User: The target is TsaE, a tRNA threonylcarbamoyladenosine biosynthesis protein from Thermotoga: MTVAKFRGLDETNLKELGKTLVKYLRGRETLVLVGELGSGKTTFVKGMVGGMGLNEDVVRSPTFTLMNVYVGRITIYHLDLYRLEKPDFLLFDVESLIEEDEGVIVVEWGDLYENFWPESSIRVKIEIESENERTVTLEIPEEVNYLVEAVREFEEKVQGS

The starting minibinder, our first baseline, is: MTLEELHREFFRLHRELVRLRRESGSQAWTVQDIDKVDNPEEKAVIRRILDVADRIFELERAQ

Where do they meet?

Expert: Structures and outcomes here are all computed predictions, with nothing measured in a lab. The binder's helix 1 covers a largely hydrophobic surface including target M67, V69, F89 and L90. Its loop lies along target V58, R60 and T65, and helix 2 reaches target R83 through K86.

User: What do the binder mutations L3->F and E4->L do in helix 1?

Expert: The design ranks worse than the baseline. Both positions still touch target F89, but position 3 loses target K86. Extra hydrophobicity here apparently offers little.

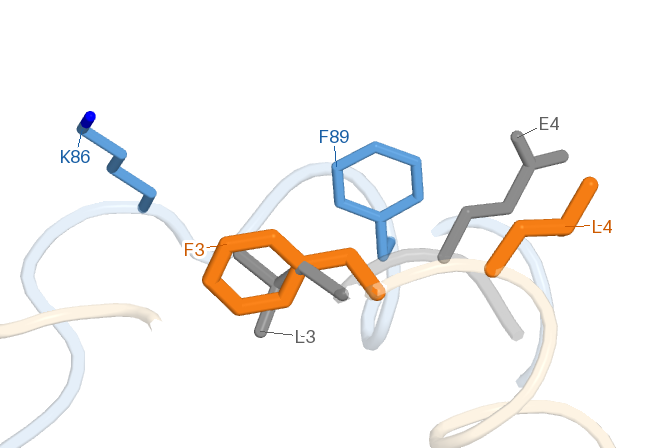
L3->F and E4->L near target K86 and F89, with old side chains gray, new ones orange and target residues blue. Here and below, any dashes link polar atoms that lie close in one sampled model; a bond that most other predictions lack is treated as absent in the text.

User: And L3->K with D33->N in the loop?

Expert: Predicted affinity falls. K3 hydrogen-bonds to the backbone of target K86, but neutral N33 gives up the salt bridge to target R60, which may outweigh that gain.

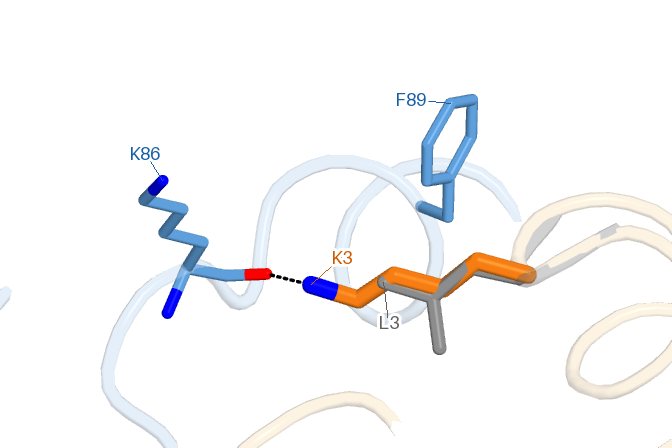
L3->K beside target K86 and F89.

User: What about Q27->E and T30->P, both in the loop?

Expert: They are predicted to be harmless, and the baseline stays. E27 still hydrogen-bonds to target N55 but leaves L54. Proline keeps target N68 and trades Y70 for V58 and R60, perhaps an even exchange.

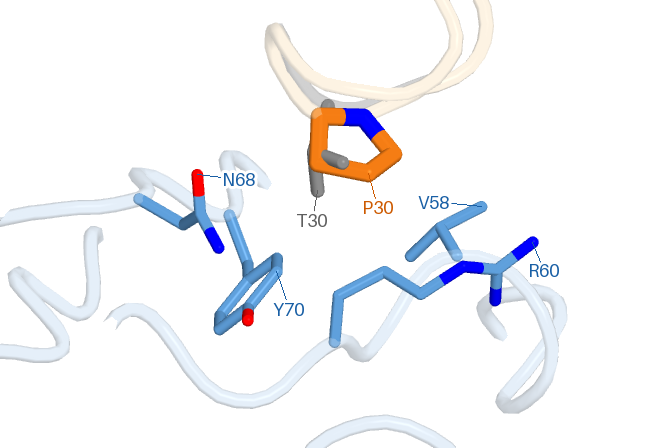
T30->P among target V58, R60, N68 and Y70.

User: How do E4->D and R8->L fare in helix 1?

Expert: They score below the baseline. Position 4 still rests against target F89, and position 8 still only grazes target D93, so the contacts don't explain the drop.

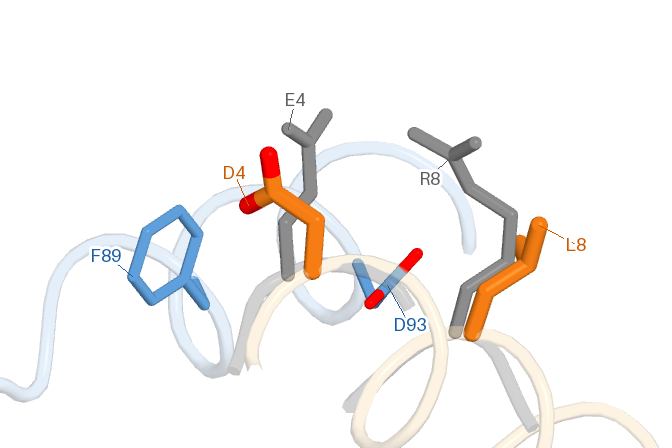
E4->D and R8->L with target F89 and D93.

User: What about Q32->H in the loop and F57->L in helix 2?

Expert: The pair is predicted to destabilize the complex. Histidine loses glutamine's hydrogen bonds to target T65 and the S61 backbone, while L57 swaps target R83 for F64. Either change could be responsible.

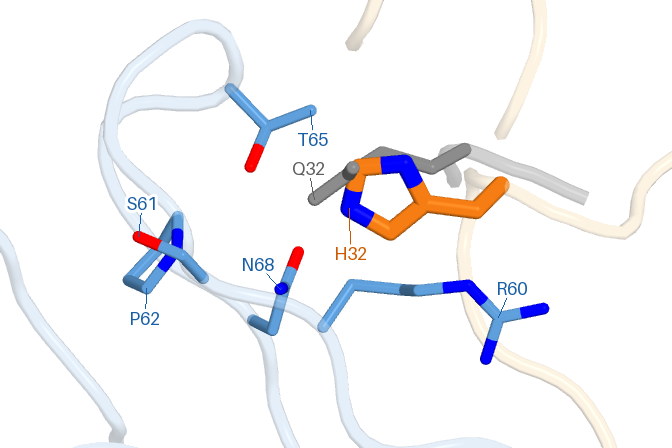
Q32->H near target R60, S61 and T65.

User: And H7->F with F10->L in helix 1?

Expert: The design ranks about level and is set aside. F7 adds target L84 to F89 and L90, while the smaller L10 loses target M67. A gain and a loss may cancel.

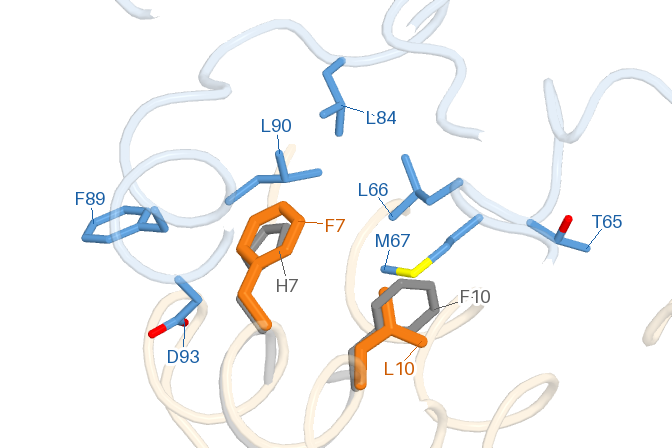
H7->F and F10->L among target L66, M67, L84, F89 and L90.

User: What happens with D33->S in the loop plus R61->H in helix 2?

Expert: The combination is predicted to be harmful. H61 removes a positive charge near target R83, but serine cannot keep the salt bridge to target R60. Binder H14 also loses its hydrogen bond to the target M67 backbone.

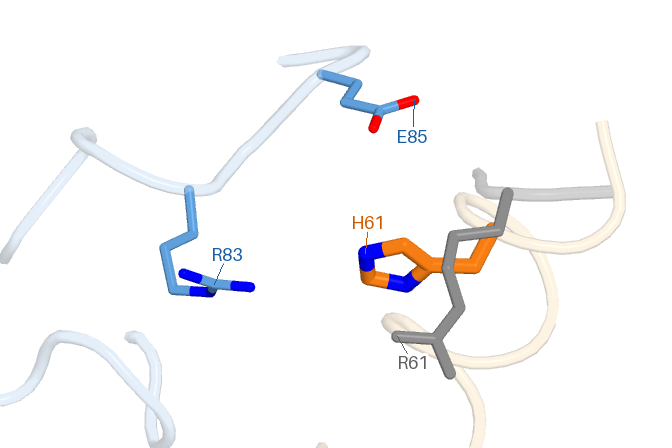
R61->H beside target R83 and E85.

User: Suppose H7->F comes with D33->E?

Expert: Predicted affinity holds steady, so the baseline remains. F7 gains target L66 and L84, with no evident net benefit. Glutamate preserves the salt bridge to target R60, suggesting that either acid can serve.

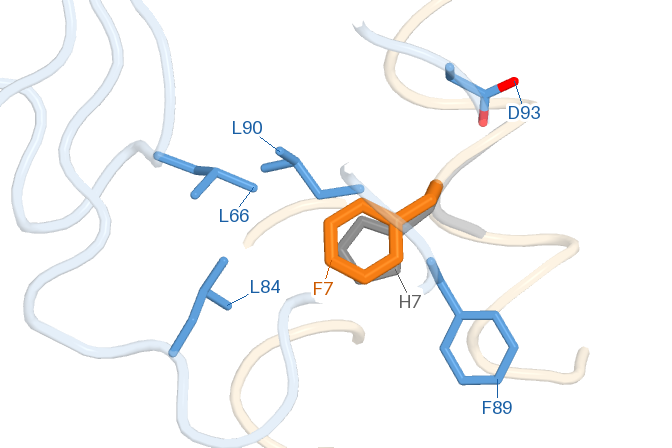
H7->F among target L66, L84, F89 and L90.

User: And H7->F with R8->H?

Expert: This design ranks better and becomes the baseline. F7 again spreads across the hydrophobic patch of target L66, L84, F89 and L90. H8 hydrogen-bonds to target D93, which arginine hardly reaches. Since the earlier F7 designs rank level, H8 plausibly matters, though neither mutation appears alone.

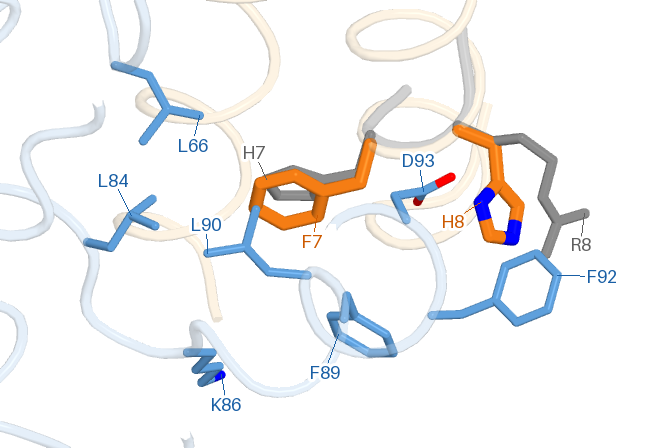
H7->F and R8->H with target L66, L84, F89, L90 and D93.

User: From there, what about H14->F in helix 1 and V31->I in the loop?

Expert: They score about the same and are not kept. F14 extends from target M67 to N68 and V69, while I31 meets target T65 as valine does. The wider contact brings no apparent reward.

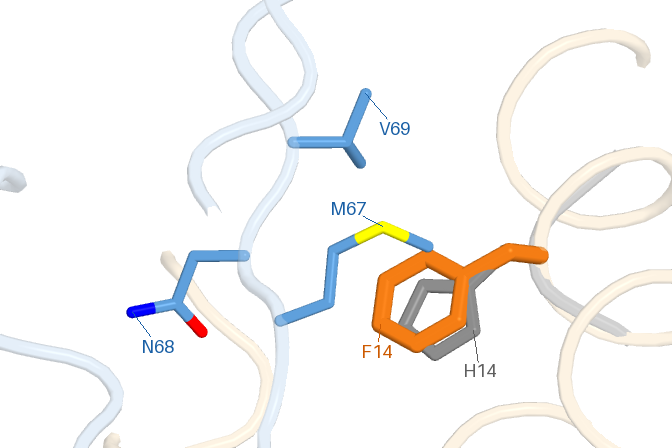
H14->F along target M67, N68 and V69.

User: How about E4->P with D33->S?

Expert: Predicted affinity falls. P4 stays against target F89, though proline can strain a helix. Serine again forfeits the salt bridge to target R60, a loss shared by every design with a neutral residue there.

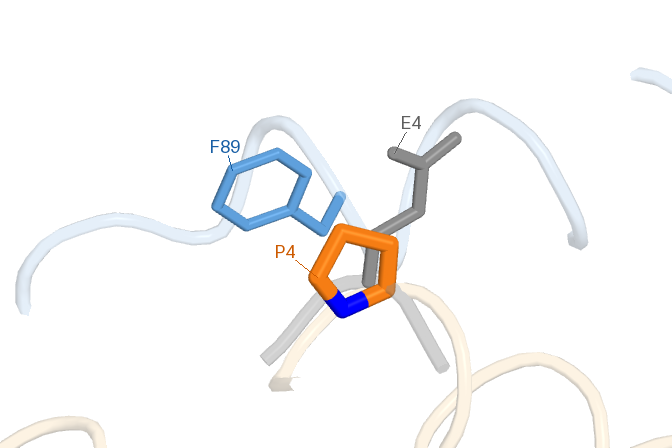
E4->P beside target F89.

User: What do V31->A and F57->Y do?

Expert: They are predicted to be harmless, leaving the baseline unchanged. Alanine largely withdraws from target T65. Tyrosine loses target L66 but keeps R83 and L84 and hydrogen-bonds to the T63 backbone, possibly compensating.

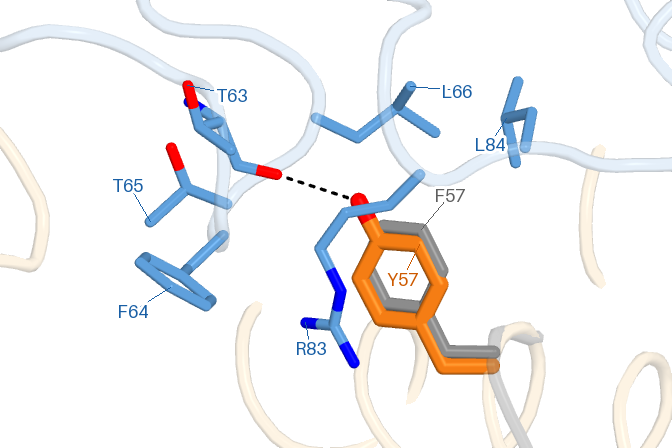
F57->Y near target T63, L66, R83 and L84.

User: And T30->Q with Q63->Y at the binder's C-terminus?

Expert: That design ranks worse. Q30 adds a hydrogen bond to the target V69 backbone, but binder Q32 loses its own to target S61, so the loop may shift unfavorably. Position 63 goes from brushing target K86 to having no lasting partner.

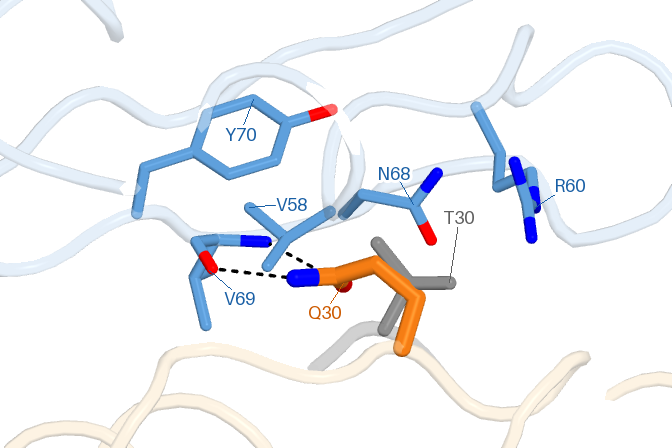
T30->Q near target N68, V69 and Y70.

User: What about V18->I in helix 1 with T30->E?

Expert: Together they are predicted to destabilize the complex. I18 retains target V69, V71, T75 and Y77, while E30 keeps target N68 but loses Y70. Added bulk at 18 or charge at 30 could be the cost.

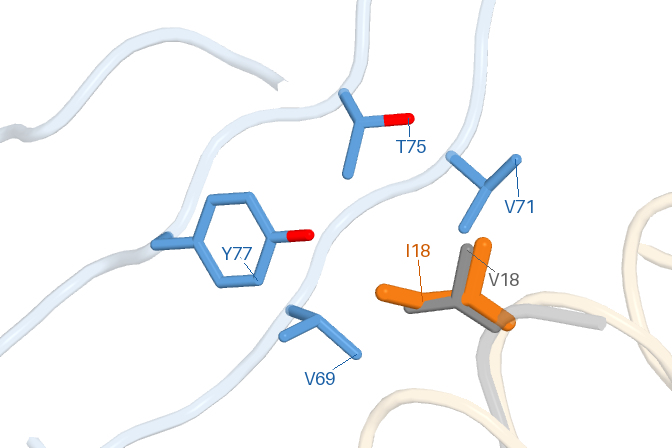
V18->I among target V69, V71, T75 and Y77.

User: How do A28->L in the loop and I56->V in helix 2 fare?

Expert: They score below the baseline. Alanine skims target V58, V69 and V71, and leucine only V58. Position 56 stays at the fringe of target L84. Such faint contacts leave the cause unclear.

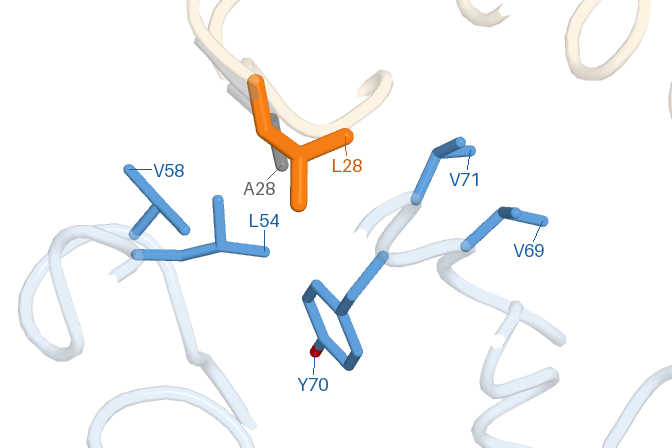
A28->L near target V58, V69 and V71.

User: What happens with F7->Y in helix 1 and E60->D in helix 2?

Expert: The design ranks about the same, so the baseline stays. Y7 keeps target F89 and L90 but loses L66 and L84, at no evident net cost. The shorter D60 preserves the hydrogen bonds to the target E85 and K86 backbone, suggesting that either acid fits.

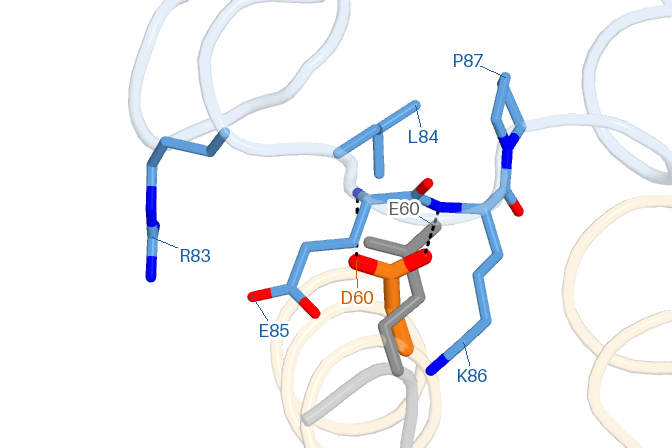
E60->D beside target L84, E85 and K86.

User: And F10->L with W29->Y in the loop?

Expert: The pair is predicted to be harmful. L10 again loses target M67, and Y29 barely reaches target V58, where tryptophan rests. Both side chains shrink, probably leaving hydrophobic surface less well covered.

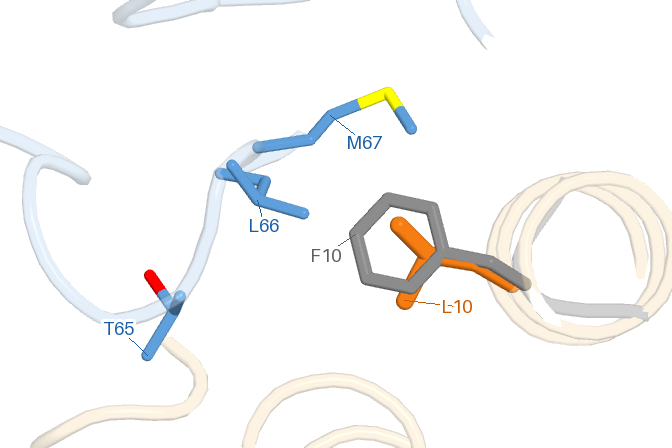
F10->L beside target T65, L66 and M67.

User: What about A28->P in the loop with A53->I in helix 2?

Expert: Predicted affinity rises, and this becomes the baseline. Both alanines make only glancing contact, whereas P28 nestles against target L54, V58 and Y70, and I53 reaches target T65. Proline may also stiffen the loop, but the two contributions cannot be separated.

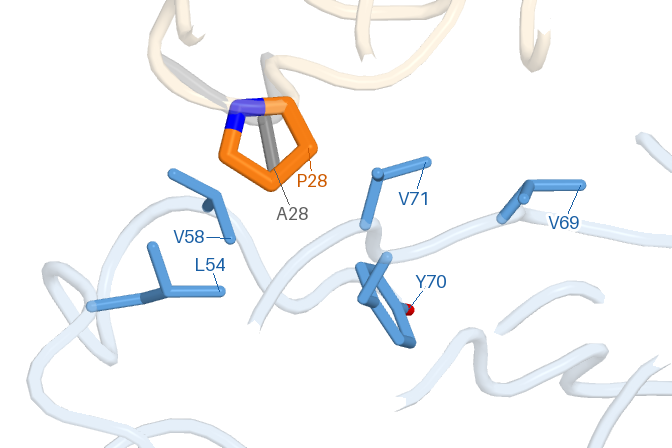
A28->P near target L54, V58 and Y70.

User: Which design is best overall?

Expert: It carries H7->F, R8->H, A28->P and A53->I, ranks far better than the start, and has a confidently predicted interface.

Its sequence is: MTLEELFHEFFRLHRELVRLRRESGSQPWTVQDIDKVDNPEEKAVIRRILDVIDRIFELERAQ

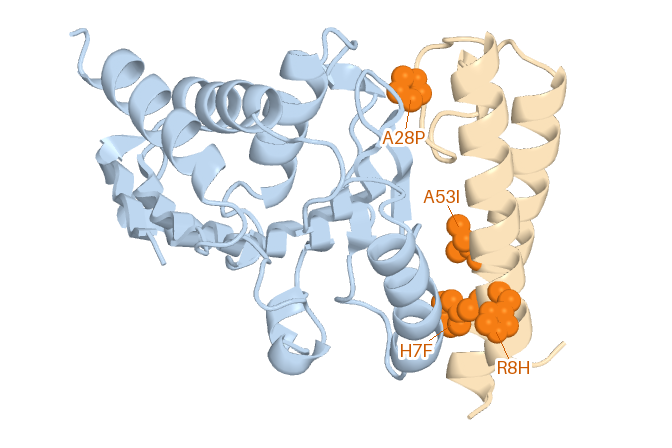
The whole final complex, with the target pale blue, the binder pale orange and side chains that differ from the start as orange spheres.

User: What does this target want from a binder?

Expert: The predictions favor a hydrophobic face on helix 1, with aromatic F7, F10 and F11 over target L66, M67, F89 and L90, and compact V18 against target V69 and Y77. Polar partners border it: binder H8 with target D93, binder R15 with target E100, and an acid at binder 60 with the target E85 and K86 backbone.

In the binder's loop they favor proline at 28, tryptophan at 29, glutamine at 32 and an acid at 33 facing target R60. On helix 2 they favor isoleucine at 53 and an aromatic ring at 57.

They disfavor neutralizing binder 33, replacing L3 or E4, and putting long polar side chains at 30. Because the mutations come in pairs, each single-position preference remains an inference.